# Designing a minibinder against a GyrI-like domain-containing protein

Target, a GyrI-like domain-containing protein from Eubacteriales: MCQKQFTGGKYARFTHTGKVDTLLQSYQYIWGTWLFVSNVELEVQDDFECYNERFLGADNLQSQIDIYFPIK

Starting minibinder: SSRKIRRFYRLVSKFRKHIKRHPGDASRAFREFKKQVRDLAEDDRELKEAVDSAEGFVENLENNGKPPPPPPNVTVEIIDIN

This is the structural model for those sequences.
């Protein structure tokens, strides 16, 4: 169940594995480390989360959540 | 606004290119980056948190010569959606 339909184009897709309450730690890595070391440029469009069949519930350690950042 | 986020990403890109060329200059360059983004981040909690998180990145780069490793529970892929 994806939060937003894709408009086409390039994305950096981050896959978070674990509980929803640790999702902030993944965002902290993206914003605080990955943004500063990557070779890509982000588009100004909003990032979004995608929940699909790999999401097994908010408290399941095996749940996967995809976070999409539009890139140039 | 989209103008503020666009300027923020431009400043990040400039800082990122500089530290790749001059890794020993990371702390000084980060101080200049923080001055340049201060007004942009003042009203934006996510941008402020991003700048605060990057302080640890800069300290790790200066102390260990490389950025912090990614956490084990997150992976990244570049995808192209047609």
């Amino acid at each position: 169940m994806c939060q937003k339909q894709f408009t086409g184009g390039k994305y950096a897709r981050f896959t978070h594995t674990g509980k929803v309450d640790t999702l902030l730690q993944s965002y902290q890595y993206i914003w605080g480390t990955w943004l500063f070391v990557s070779n890509v440029e982000l588009e100004v469009q909003d990032d979004f989360e995608c929940y699909n069949e790999r999401f097994l519930g908010a408290d399941n350690l095996q749940s996967q959540i995809d976070i999409y950042f539009p890139i140039k | 606004s989209s103008r503020k986020i666009r300027r923020f990403y431009r400043l990040v890109s400039k800082f990122r290119k500089h530290i790749k060329r001059h890794p020993g200059d990371a702390s000084r360059a980060f101080r200049e980056f923080k001055k340049q983004v201060r007004d942009l981040a003042e009203d934006d909690r996510e941008l402020k948190e991003a700048v605060d998180s990057a302080e640890g990145f800069v300290e790790n780069l200066e102390n260990n010569g490389k950025p912090p490793p990614p956490p084990p529970n997150v992976t990244v892929e570049i995808i192209d959606i047609n």

None of these binders was made or assayed, and all structures and binding effects are computed predictions.

1. The first mutant makes three binder swaps, S13→N, K17→R and F57→Y. In helix 1, S13 grazes target E41 and K17 has no lasting partner, while F57 in helix 3 rests on target F36 and V37. The set is predicted to boost binding greatly and becomes the running best. N13 hydrogen-bonds to the backbone of target L42, R17 forms a salt bridge with target E41, and Y57 keeps the old packing. Binder R6 also pairs with target D46. The added polar contacts probably help, though no swap can be credited alone.

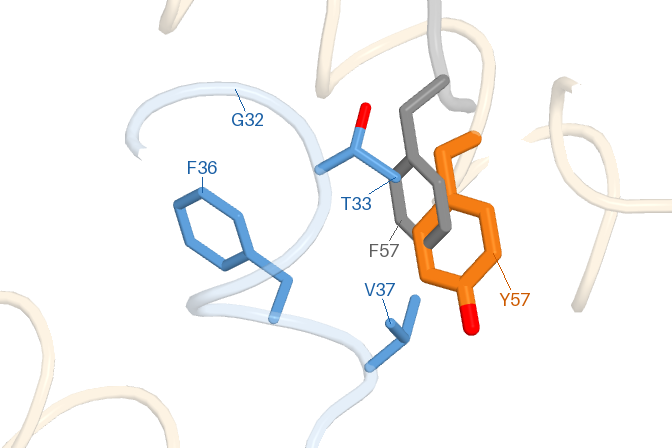
F57→Y, with the old side chain in gray, the new one in orange, and target G32, T33, F36 and V37 in blue. These views use one predicted model apiece and draw its polar contacts as dashes; a bond that most other predictions lack is treated as absent in the text.

2. Next come S2→K, N13→S and E77→F. S2 brushes target D46, N13 holds the backbone of target L42, and E77, in the binder's strand, meets target R13 through both backbone and charge. Predicted binding weakens sharply, and the running best stays. The mutant cannot be placed reliably on the target, so there are no new contacts to interpret and the cause remains open.

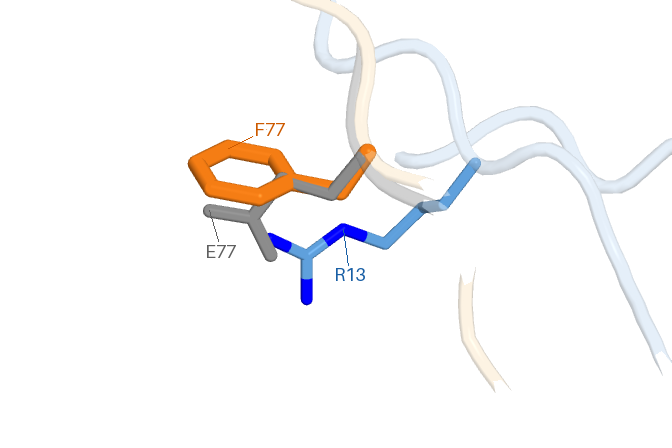
E77→F beside target R13.

3. This mutant pairs N13→M with I81→L. N13 lies against target E41 and L42, and I81, near the C-terminus, sits on target F6 and Y11. The pair is predicted to be strongly deleterious and is dropped. M13 loses the hydrogen bond to target L42, and binder R6 lets go of target D46, while L81 keeps its predecessor's contacts and adds target G8. Methionine may be too bulky for its polar surroundings, but leucine's different branching could also matter.

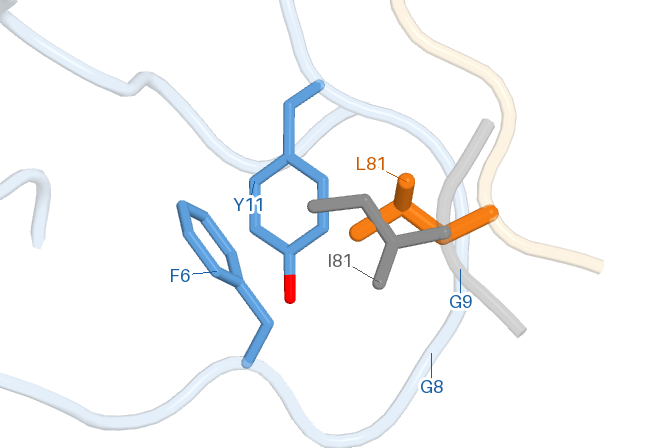
I81→L among target F6, G8, G9 and Y11.

4. R6→L, L47→Q and A54→E alter helices 1 and 3. R6 runs along target V44, Q45 and D46, L47 makes no regular contact with the target, and A54 touches target F36. Together they are predicted to diminish binding severely, so none is kept. No dependable bound arrangement emerges. One plausible problem is the cost of burying a glutamate's charge against target F36, although the other swaps may contribute.

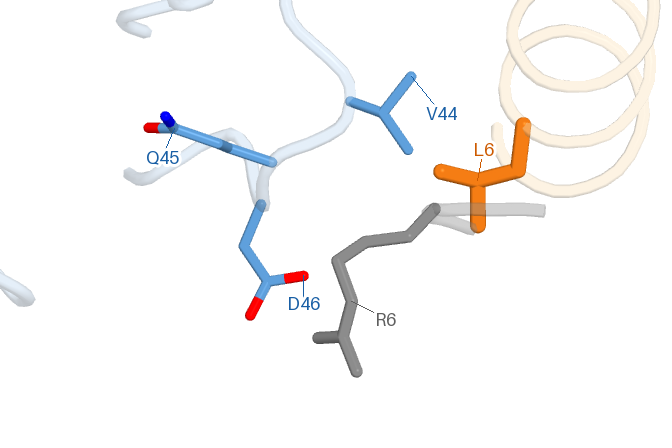
R6→L, with the mutant laid onto the earlier design's pose, near target V44, Q45 and D46.

5. Here the swaps are I5→H, P70→K and I79→T. I5 in helix 1 contacts target W31, and loop residue P70 leans on target Y29. In the strand, I79 pairs with the backbone of target Y11 and covers target Y11, R13 and Y68. This combination is predicted to strengthen binding and takes over as the running best. H5 hydrogen-bonds to target D46, which binder R6 releases, K70 stays on target Y29, and T79 retains the backbone pairing with less packing. Binder Y9 gains target W31, V44 and Q45, so the benefit may come from a better-seated helix 1.

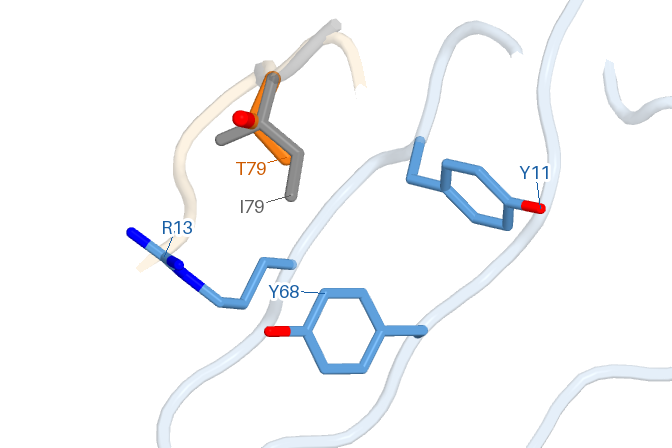
I79→T next to target Y11, R13 and Y68.

6. V12→A, K70→R and V74→Y span helix 1, the loop and the strand. V12 lightly touches target W31 and L35, K70 lies on target Y29, and V74 nestles among target F14, S26 and Y29. The effect is predicted to be deleterious, leaving the running best in place. R70 and Y74 keep their aromatic partners, but Y74 loses target S26 and A12 falls out of contact. Binder R16 also loses its hydrogen bonds to the backbone of target L35, S38 and V40, which may be the main cost.

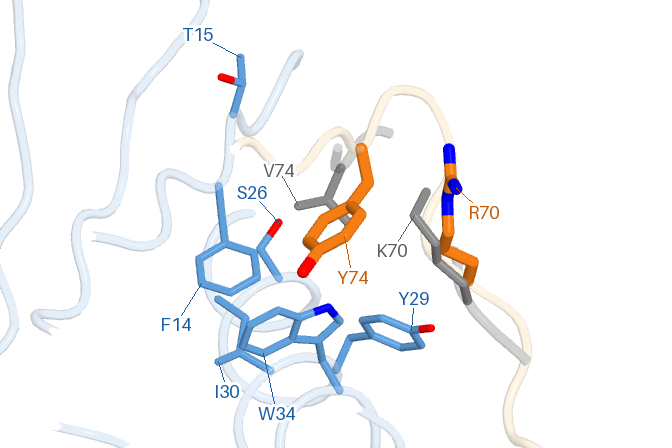
V74→Y and K70→R with target residues including F14, S26, Y29 and W34.

7. The next set is P67→K, N73→V and V76→K. In the loop, P67 touches target V37 and N73 hydrogen-bonds to the backbone of target T17, while V76 in the strand sits on target F14. These swaps are predicted to weaken binding and are set aside. K67 finds no stable partner, V73 loses the hydrogen bonds, and K76 remains against target F14. A loosened loop and a charge beside an aromatic ring are both likely liabilities.

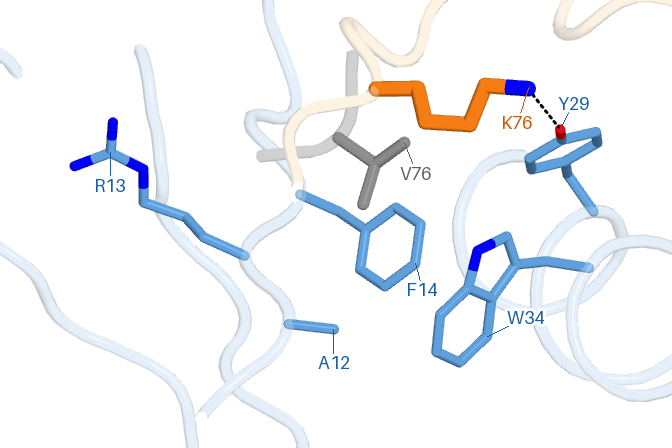
V76→K with target A12, R13, F14, Y29 and W34.

8. V76→K is now combined with S53→M. V76 contacts target F14, and S53 in helix 3 lies against target W31. The prediction is that binding is greatly diminished, and the running best holds. M53 meets target G32 instead, while K76 lies against target F14 and W34. Lysine again seems ill suited to this hydrophobic patch, and methionine may displace helix 3, but neither is tested alone.

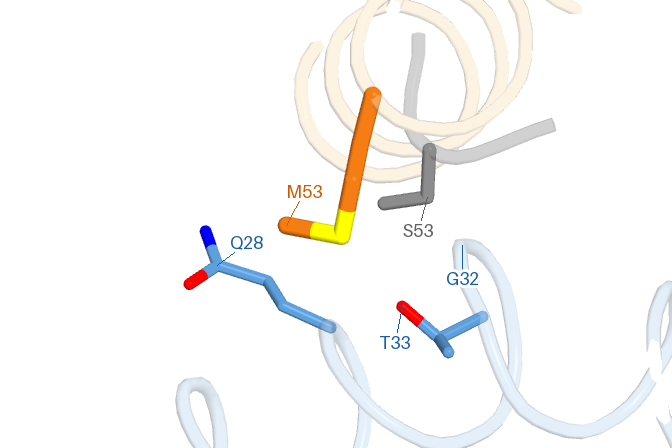
S53→M, with the old binder laid onto the new pose, near target Q28, G32 and T33.

9. This mutant carries Y9→I, V76→P and D80→T. Y9 in helix 1 spreads over target W31 and V44 through D46 and hydrogen-bonds to target D47. V76 rests on target F14, and D80 skims target G9 and K10. The swaps are predicted to be neutral and are not adopted. I9 contacts target L42 and V44, P76 keeps a nonpolar contact with target F14, and T80 stays peripheral. New contacts from binder V12 to target L35, and from binder E46 to target Y27 and W31, may offset the missing tyrosine.

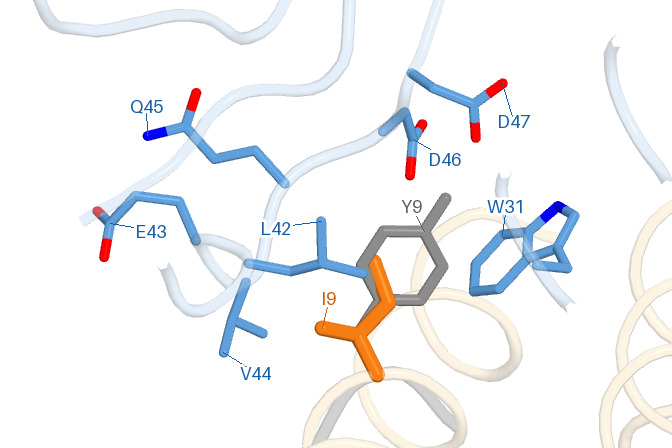
Y9→I with target W31 and the stretch from L42 to D47.

10. K70→R, E77→D and D80→P come next. K70 lies on target Y29, E77 pairs with target R13, and D80 hardly reaches target G9 and K10. Binding is predicted to weaken, so the running best is unchanged. All those contacts survive, including the salt bridge, and so do not explain the result. Proline might strain the end of the strand, but that is conjecture.

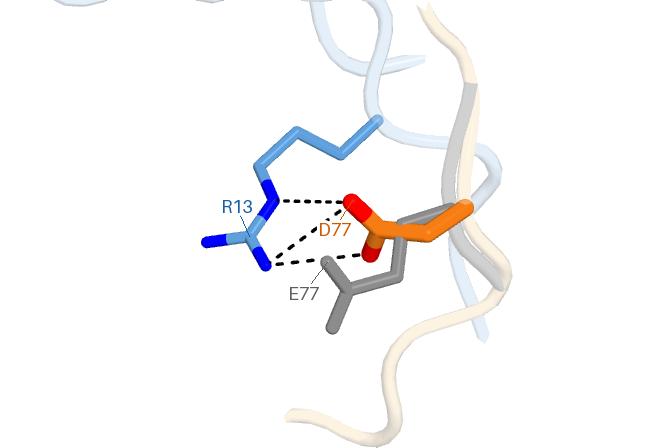
E77→D alongside target R13.

11. Two swaps follow, A54→M and N73→I. A54 offers only a methyl group to target F36, and N73 hydrogen-bonds to target T17 through both backbone and side chain. The pair is predicted to be beneficial, giving a new running best. M54 reaches both target W31 and F36, while I73 keeps the backbone bond and adds packing against target H16 and Q25. The backbone of binder P68 also gains a hydrogen bond to target T33. Fuller packing at either site or both is the likely reason.

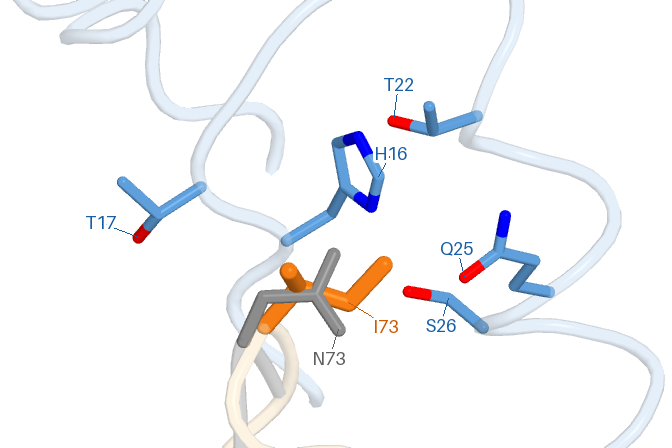
N73→I amid target H16, T17, T22, Q25 and S26.

12. Y9→F, N13→G and E77→Q each change a polar contact. Y9 hydrogen-bonds to target D47, N13 does so to the backbone of target L42, and E77 forms a salt bridge with target R13. Predicted binding is essentially unchanged, and the running best is retained. F9 preserves the ring's packing, G13 loses contact, and Q77 hydrogen-bonds to target R13 with the backbone pairing intact. Apparently none of the three original side-chain bonds is indispensable, although gains and losses could be cancelling.

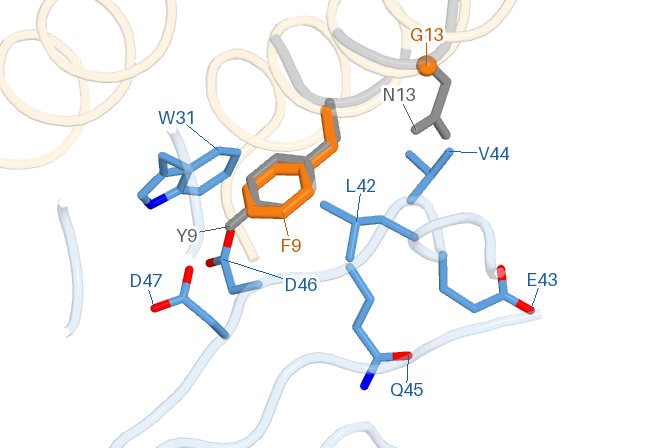
Y9→F and N13→G with target W31 and L42 through D47.

13. The swaps here are R16→L, P69→M and E77→Y. R16 in helix 1 lies over target L35 and F36 and hydrogen-bonds to the backbone of target L35, S38 and V40. P69 grazes target T33, and E77 pairs with target R13. This mutant is predicted to diminish binding and is discarded. L16 keeps only the packing, M69 brushes target Y29, and Y77 trades the salt bridge for packing. Losing the arginine probably matters, since leucine cannot donate hydrogen bonds to the carbonyls exposed where the target helix ends.

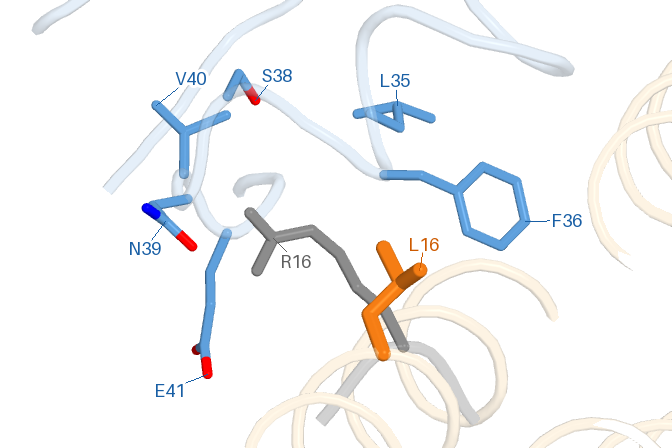
R16→L with target L35, F36 and S38 through E41.

14. F15→L is paired with K70→W. F15 in helix 1 meets target F36, and K70 lies along target Y29. A deleterious effect on binding is predicted, and neither swap is carried forward. L15 no longer reaches target F36, and binder R16 loses its contact with that ring too. W70 stays on target Y29, but binder P68 loses its bond to target T33. Thinner coverage of target F36 or a disturbed loop could account for the drop.

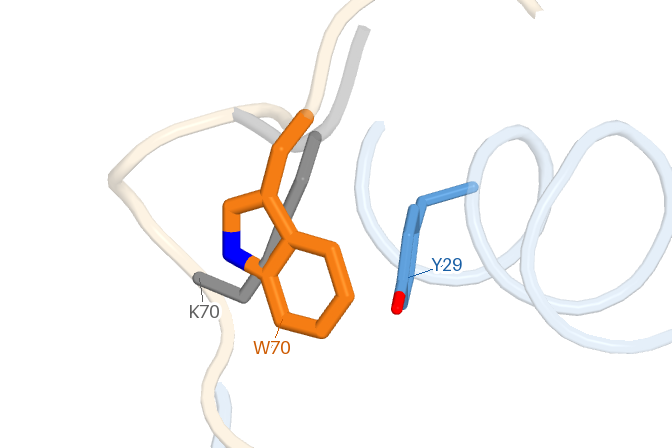
K70→W beside target Y29.

15. This mutant combines N13→H, I19→V and V76→A. N13 contacts target E41 and L42, I19 in helix 1 touches target F36, and V76 sits on target F14. The trio is predicted to weaken binding, so the running best stands. H13 keeps only target E41, V19 scarcely reaches target F36, and A76 still touches target F14. Trimming two hydrophobic side chains probably loosens the packing, and the larger histidine may fit less well.

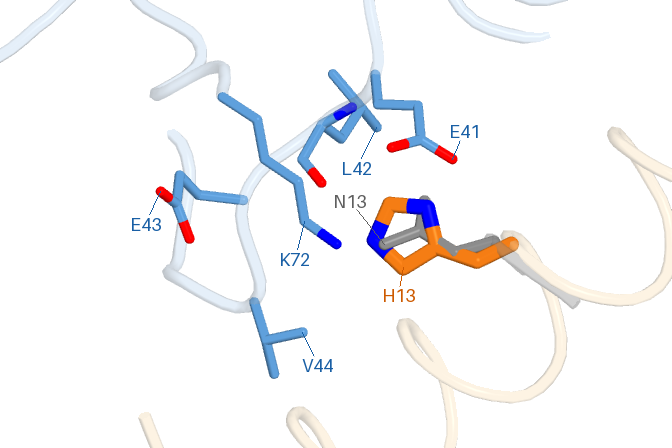
N13→H near target E41, L42, E43, V44 and K72.

16. Y57→R comes with T75→V. Y57 in helix 3 covers target G32 and F36, and T75 pairs with the backbone of target T15. These swaps are predicted to be highly deleterious and are not kept. Both new residues keep the old partners, but binder R16 and K20 lose contacts with target F36, and binder S53 loses target Q28. A flexible, charged side chain may be a poor substitute for a ring on this nonpolar surface, though the valine's share is unknown.

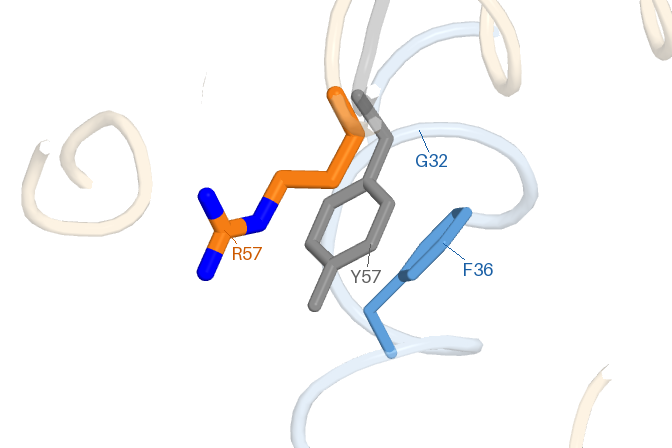
Y57→R against target G32 and F36.

The overall best is mutant 11, which carries I5→H, S13→N, K17→R, A54→M, F57→Y, P70→K, N73→I and I79→T. It is predicted to bind far more strongly than the starting design, and its interface is modelled with confidence.

Its sequence: SSRKHRRFYRLVNKFRRHIKRHPGDASRAFREFKKQVRDLAEDDRELKEAVDSMEGYVENLENNGKPPPKPPIVTVEITDIN

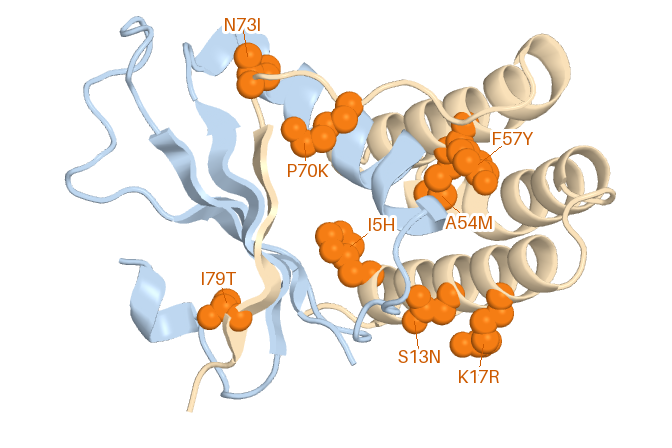
The whole final complex, with the target in pale blue, the binder in pale orange, and side chains that differ from the start as orange spheres.

Because the swaps always come in groups, preferences at single positions are inferences. The predictions favor a binder that surrounds target W31 and F36 with aromatic and hydrophobic side chains, here binder F8, Y9, V12, F15, I19, M54 and Y57. Beside that patch they favor arginine at binder position 16, bonding to the backbone of target L35, S38 and V40. Binder H5 and R17 supply polar partners for target D46 and E41. Binder position 9 appears to tolerate phenylalanine or isoleucine, and position 13 accommodates asparagine or glycine, whereas mutants with methionine or histidine there fare worse.

The predictions also favor an extended binder segment, from position 73 to 81, that pairs its backbone with the target from T17 to G9. Nonpolar side chains suit binder positions 73, 74, 76, 78 and 81, with isoleucine at 73 and compact residues at 74 and 76 against target F14. Glutamate or glutamine at binder position 77 serves target R13.

Mutants predicted to lose binding suggest avoiding charges at binder positions 54, 57 and 76, shorter side chains at 12, 15, 16 and 19, and extra bulk at 53, 70, 74 and 77.